Target, the molybdopterin synthase sulfur carrier subunit of Ruficoccus amylovorans: MKQIKILYFGQLRQARGLAEETVNTPAETLAELFTLQSASHGLTLASRHLKMARNDEFCPPAEALCDGDTVAFLPPVCGG

Starting nanobody, numbered sequentially along the chain: QVQLQESGGGLVQAGGSLRLSCAASERSPSINMMGWFRQGPGKEREFAAAIRLKTGSTYYADSVKGRFTISRDNDKNTVYLQMNSLKPDDTAVYYCAALSIDYGYDGTEIYYKIYWGQGTQVTVSS

All structures and binding outcomes here are computed predictions, not experimental measurements.

## Round 1

The binder receives P29D+T108S+E109S. In the starting design, which is the first reference, P29 (CDR1) has no steady target contact, T108 (CDR3) grazes target R48, L50 and P61, and E109 (CDR3) packs against target R48 and H49.

Versus the reference, the variant is predicted to bind about equally well, and it is not kept. D29 makes no steady contact, S108 brushes target P61, and S109 still meets target R48. The glutamate's charge appears dispensable.

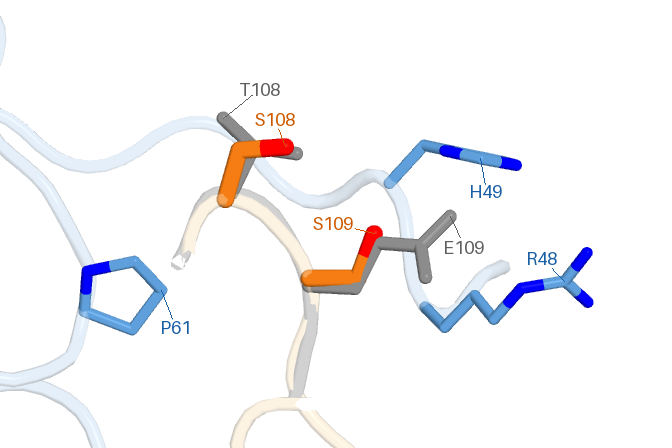
E109S and T108S near target R48, H49 and P61, with old side chains gray, new ones orange and target residues blue. Dashes in these pictures mark polar contacts in a single prediction; a bond that most other predictions lack is treated as absent in the text.

## Round 2

The mutations are M33K+Y59F+I114S. Binder M33 (CDR1) lightly touches target P26 and E32, Y59 (CDR2) lies against target M1 and P26 and hydrogen-bonds to E28, and I114 (CDR3) rests on target helix residues T35, S38 and A39.

When binding to the target is modelled, the variant binds far less strongly than the reference and is dropped. It cannot be placed reliably on the target. The added charge, the missing hydroxyl or the loss of nonpolar bulk could each contribute.

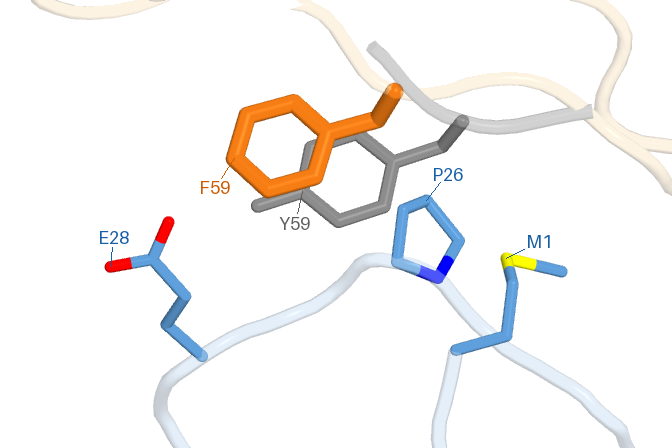
Y59F beside target M1, P26 and E28.

## Round 3

In R52S+T108I+I110V, binder R52 (CDR2) is the most connected of the residues replaced, forming salt bridges with target E28 and E32 and a hydrogen bond to the P26 backbone. Binder T108 is marginal, and I110 (CDR3) packs against target A31 and P61.

This form of the binder is predicted to grip the target far less tightly and is discarded. No dependable binding mode emerges. Serine cannot reproduce arginine's reach or charge, a plausible cause, although the other mutations may share the blame.

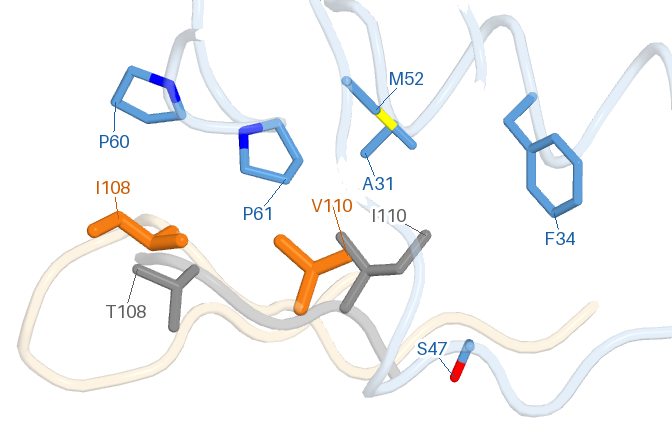
I110V and T108I with target A31, F34, S47, M52, P60 and P61.

## Round 4

L99Y+Y103M alters CDR3. Binder L99 sits against target T35 and L36, while Y103 hydrogen-bonds to target T29 and covers A31, P61 and A62.

By prediction, the pair leaves the binder holding the target much less tightly, so the reference stands. The modelled complex is too uncertain to read. Tyrosine may crowd the target helix, and methionine lacks both the ring and the hydroxyl of binder Y103.

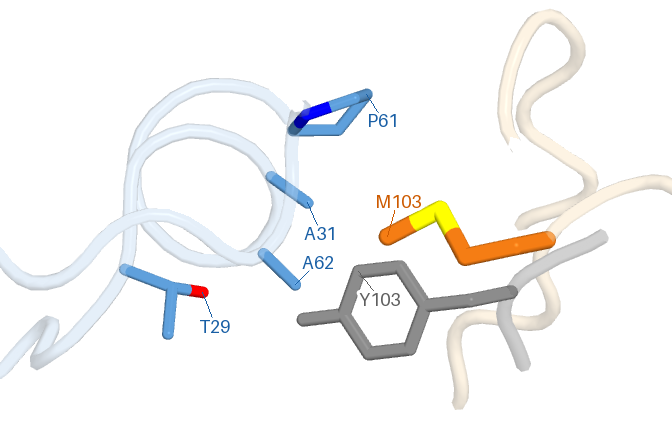
Y103M near target T29, A31, P61 and A62.

## Round 5

R52E+Y59W+Y103L replaces the binder arginine paired with target E28 and E32, along with the tyrosines that hydrogen-bond to target E28 and T29.

Against the target, this makes for a far worse predicted binder, which is set aside. Its position on the target is unresolved. Binder E52 would face like charges, and leucine cannot hydrogen-bond through its side chain, but neither effect is isolated.

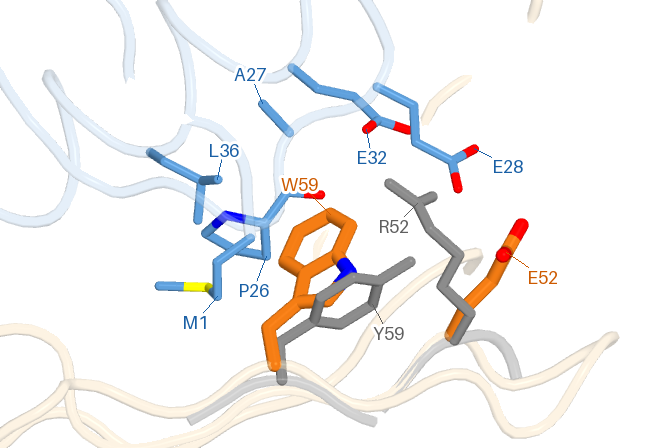
Y59W and R52E, with the variant laid onto the earlier design's pose, near target M1, P26, A27, E28, E32 and L36.

## Round 6

T108S+E109S repeats round 1 without P29D. Binder T108 skims target R48, L50 and P61, and E109 lies against target R48 and H49.

The pair renders the binder neither clearly more nor less potent in predicted binding, and the reference is unchanged. Binder S109 hydrogen-bonds to the target R48 backbone, while binder Y111 loses its hydrogen bond to that residue. These changes may offset each other, or this edge may simply contribute little.

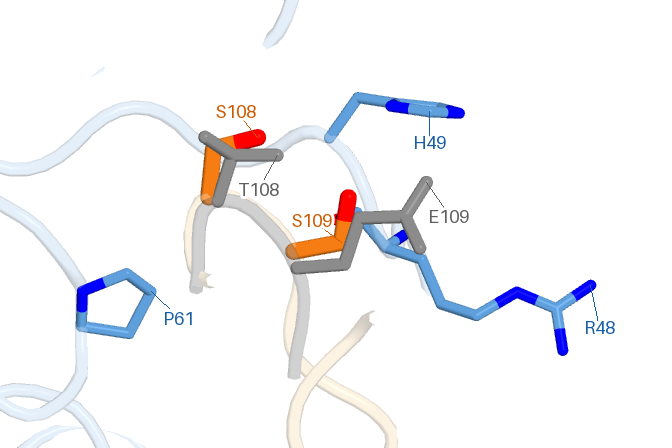
E109S and T108S beside target R48, H49 and P61.

## Round 7

S100I+E109S+I110F lies wholly within CDR3. Binder S100 has no steady contact, E109 meets target R48 and H49, and I110 rests on target A31 and P61.

Versus the reference, the variant is predicted to bind better, and it becomes the new reference. Binder F110 keeps the isoleucine's partners, extends to target F34, S47 and M52, and forms a backbone hydrogen bond to S47. Binder I100 makes no steady contact and S109 only slight ones. A ring filling this largely nonpolar patch is the likeliest explanation, although it is not tested alone.

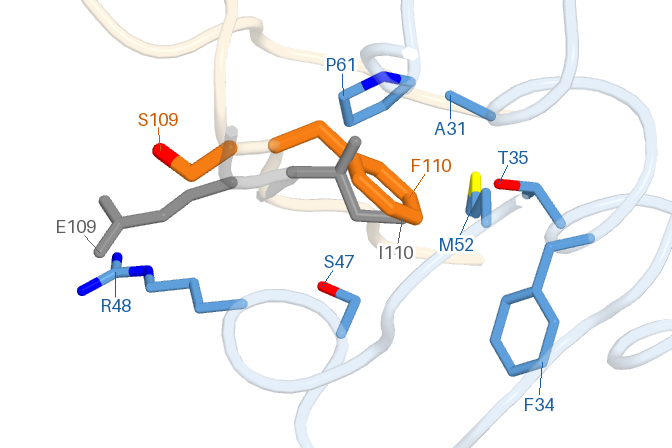
I110F and E109S with target A31, F34, T35, S47, R48, M52 and P61.

## Round 8

Y59W+F110V exchanges the binder tyrosine at target M1, P26 and E28 and the phenylalanine spanning target A31, F34, S47, M52 and P61.

Modelled binding is far weaker than for the reference, and the variant is dropped. Binder V110 reaches only target A31 and P61. Binder W59 adds target T25, L36 and a hydrogen bond to the N24 backbone, but framework F47 leaves target M1 and P26, and framework E44 loses its salt bridge to target R16. Valine probably underfills its site, and tryptophan may displace its neighbors.

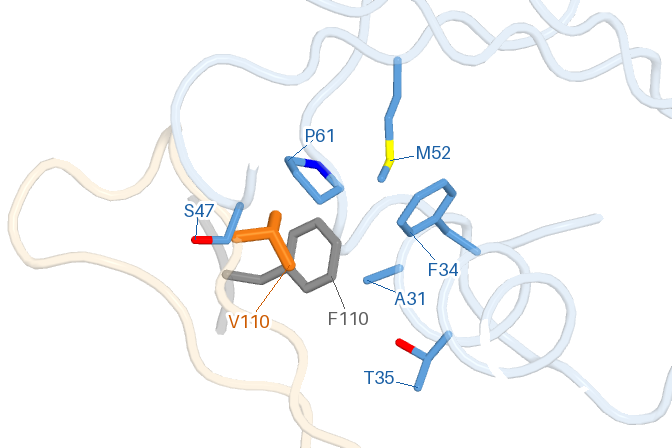
F110V with target A31, F34, T35, S47, M52 and P61.

## Round 9

The mutations are I101Y+Y103N. Binder I101 (CDR3) packs along the target helix at A31, E32 and T35, and Y103 contacts target T29, A31, P61 and A62.

This form is expected to grip the target less tightly and is not kept. Binder Y101 hydrogen-bonds to target E32, and N103 preserves the bond to target T29, but neither packs against A31, and N103 also misses P61. New hydrogen bonds, including ones from binder F110 and Y112, apparently fail to repay the lost nonpolar contact.

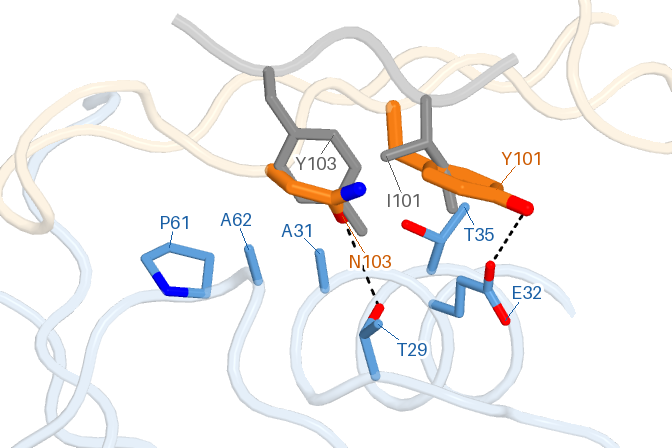
Y103N and I101Y near target T29, A31, E32, T35, P61 and A62.

## Round 10

I101V+S109E+Y111D changes the binder isoleucine on target A31, E32 and T35, plus two CDR3 residues that only brush the target around R48.

The computed result leaves the binder holding on about as tightly, and the reference stays. Binder V101 retains target E32 and T35, and F110 gains target L50. Neither new acidic residue forms a salt bridge with target R48, which suggests that a nearby opposite charge is not enough.

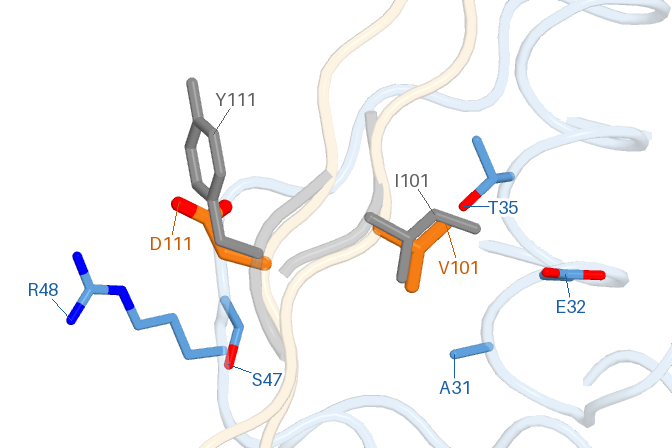
I101V and Y111D with target A31, E32, T35, S47 and R48.

## Round 11

In M33L+L53Q, binder M33 has only a glancing contact with target E32, and L53 (CDR2) has no steady partner.

Against the target, the pair makes for a better predicted binder and is carried forward as the reference. Binder L33 now packs against target L36, while Q53 stays out of steady contact. The leucine-to-leucine contact plausibly helps, though an indirect effect of Q53 is not excluded.

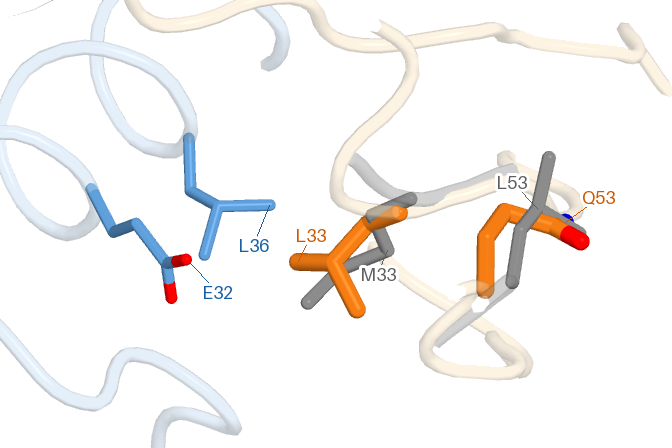
M33L and L53Q with target E32 and L36.

## Round 12

Y103R+Y112K replaces two CDR3 tyrosines. Binder Y103 contacts target T29, A31, P61 and A62, and Y112 lies against target F34, T35, S38 and S47, with a hydrogen bond to S38.

The mutations render the binder far less potent in predicted binding and are discarded. Binder R103 finds no steady partner, and K112 keeps only target T35. Flexible, charged side chains seem poor substitutes for rings on these uncharged surfaces.

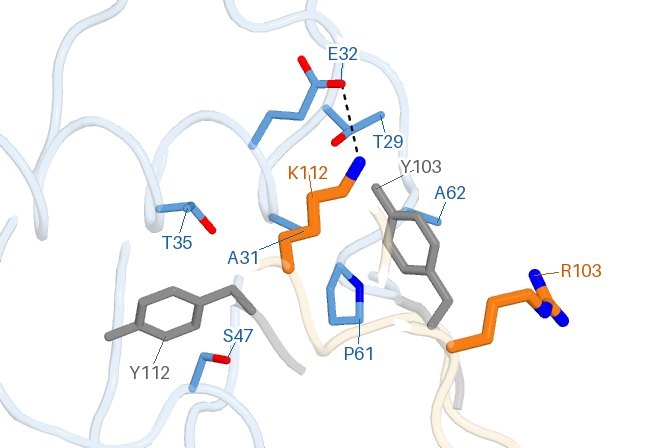
Y112K and Y103R near target T29, A31, E32, T35, S47, P61 and A62.

## Round 13

The mutations are S109N+F110L. Binder S109 rests against target R48, and F110 occupies the patch bounded by target A31, F34, S47, M52 and P61.

Versus the reference, the variant is predicted to bind far worse and is dropped. Binder N109 loses steady contact, L110 touches only target A62, and I101 leaves target T35. As with valine, nonpolar character without the ring's shape appears insufficient.

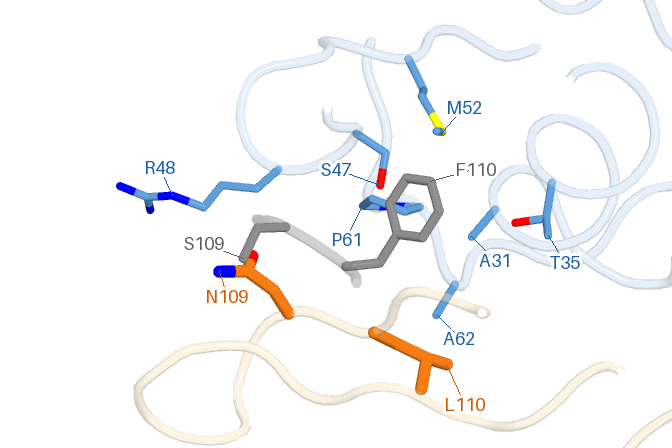
F110L and S109N with target A31, T35, S47, R48, M52, P61 and A62.

## Round 14

Y103G+F110Y+Y112L alters the binder aromatics that respectively contact target T29 and A62, reach target M52, and lie along target F34, T35 and S38.

In the model, the variant binds much less strongly, so the reference stands. Binder G103 has no steady contact, and Y110 takes over its predecessor's partners at position 103, target T29, A31 and A62. Binder L112 moves onto target A31, E32 and T35, which I101 vacates. The loop seems to rearrange, leaving the phenylalanine's site unfilled.

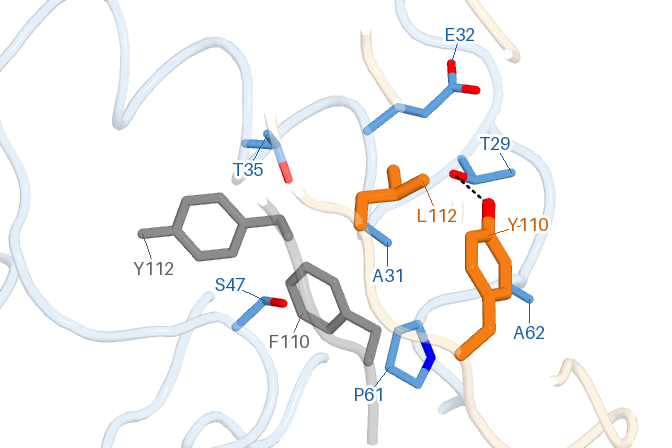
F110Y and Y112L near target T29, A31, E32, T35, S47, P61 and A62.

## Round 15

L33R+F110Y replaces the binder leucine on target L36 and the phenylalanine that contacts target A31, F34, S47, M52 and P61.

This form is predicted to grip the target far less tightly and is not kept. Binder R33 trades target L36 for a salt bridge with E32, and binder R52 loses its bond to the target P26 backbone. Binder Y110 hydrogen-bonds to target T35 and the A31 backbone but leaves F34 and S47. The hydroxyl may shift the ring, and the arginines may compete for target E32.

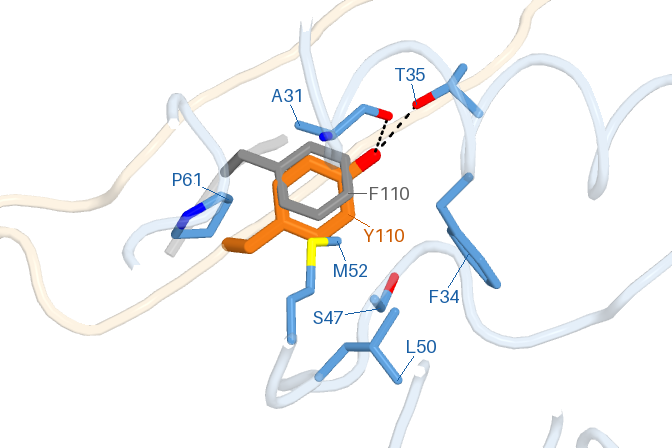
F110Y with target A31, F34, T35, S47, L50, M52 and P61.

## Round 16

L99I+I101V makes conservative changes along the target helix, where binder L99 meets T35 and L36, and binder I101 meets A31, E32 and T35.

By prediction, the pair leaves the binder holding the target more tightly, and it becomes the reference. Binder I99 keeps only target L36, and V101 keeps all of the isoleucine's partners. The contacts do not explain the gain, though these β-branched residues may suit the loop's shape together.

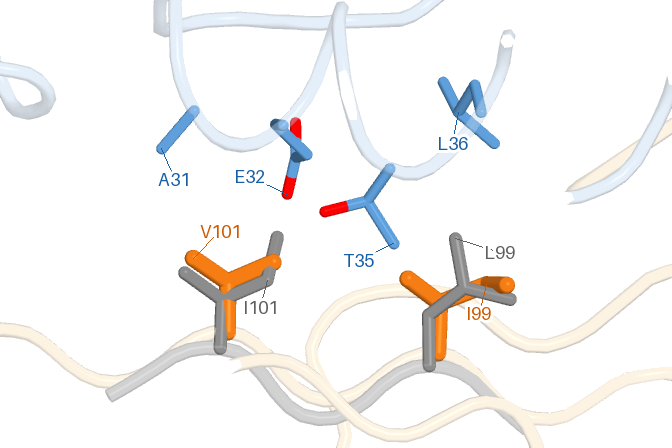
I101V and L99I against target A31, E32, T35 and L36.

## Round 17

The mutations are Y59L+G107V+F110H. Binder Y59 lies against target M1 and P26, G107 (CDR3) grazes target P60 and P61, and F110 fills its patch, now including target L50.

Against the target, this makes for a far worse predicted binder, which is set aside. Binder L59 keeps only target P26, and V107 has no steady contact. Binder H110 packs against just target L50 and P61, with a backbone bond to R48. The smaller, polar ring probably fits poorly, and lost contacts at binder L33 and E44 suggest a wider shift.

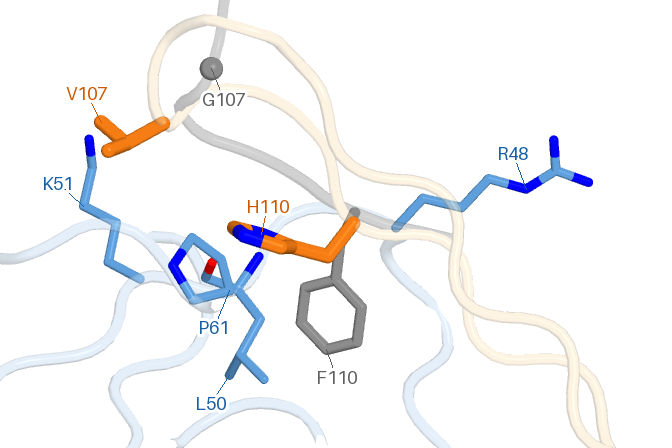
F110H and G107V, with the old binder laid onto the new pose, near target R48, L50, K51 and P61.

## Round 18

In R52Q+Y112M, binder R52 pairs with target E28 and E32 and bonds to the P26 backbone, while Y112 rests on target F34 and T35.

The pair renders the binder much less potent in predicted binding and is discarded. Binder Q52 hydrogen-bonds to target E32 but cannot form salt bridges, and binder E44 loses its own to target R16. Since M112 retains the tyrosine's partners and adds target S38, the missing positive charge is the likelier cause.

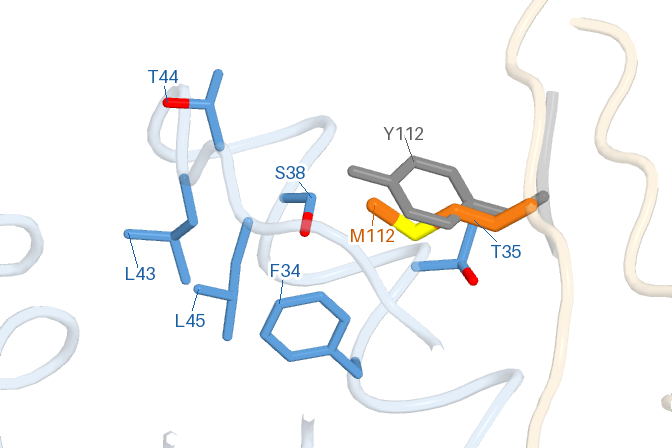
Y112M near target F34, T35, S38, L43, T44 and L45.

## What the predictions favor

The best design is the round 16 variant, M33L+L53Q+L99I+S100I+I101V+E109S+I110F, which is predicted to bind far better than the start.

Final sequence: QVQLQESGGGLVQAGGSLRLSCAASERSPSINLMGWFRQGPGKEREFAAAIRQKTGSTYYADSVKGRFTISRDNDKNTVYLQMNSLKPDDTAVYYCAAIIVDYGYDGTSFYYKIYWGQGTQVTVSS

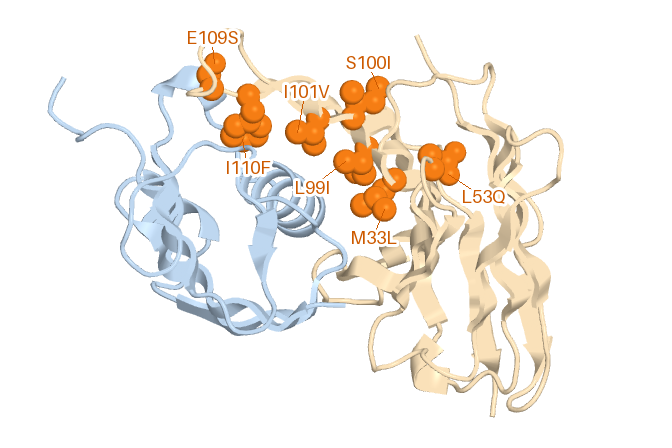
The whole final complex, with the target pale blue, the binder pale orange and side chains that differ from the start as orange spheres.

Because mutations are always combined, preferences at single positions remain inferences. The predictions favor aliphatic side chains on the target helix, with binder L33 and I99 against L36 and binder V101 against A31, E32 and T35. They favor phenylalanine at binder position 110, in the patch of target A31, F34, S47, L50, M52 and P61, and arginine at 52, opposite target E28 and E32. Binder tyrosines 59, 103 and 112 are best retained, covering target M1 and P26, T29 and P61, and F34 and T35, respectively. Binder F37, E44, F47, I114 and W116 complete the modelled interface, while positions 108, 109 and 111 appear tolerant of some substitution.

The predictions argue against removing the positive charge at binder position 52, placing charge at 33, 103 or 112, putting a smaller or more polar residue at 110, and trading nonpolar packing for extra hydrogen bonds.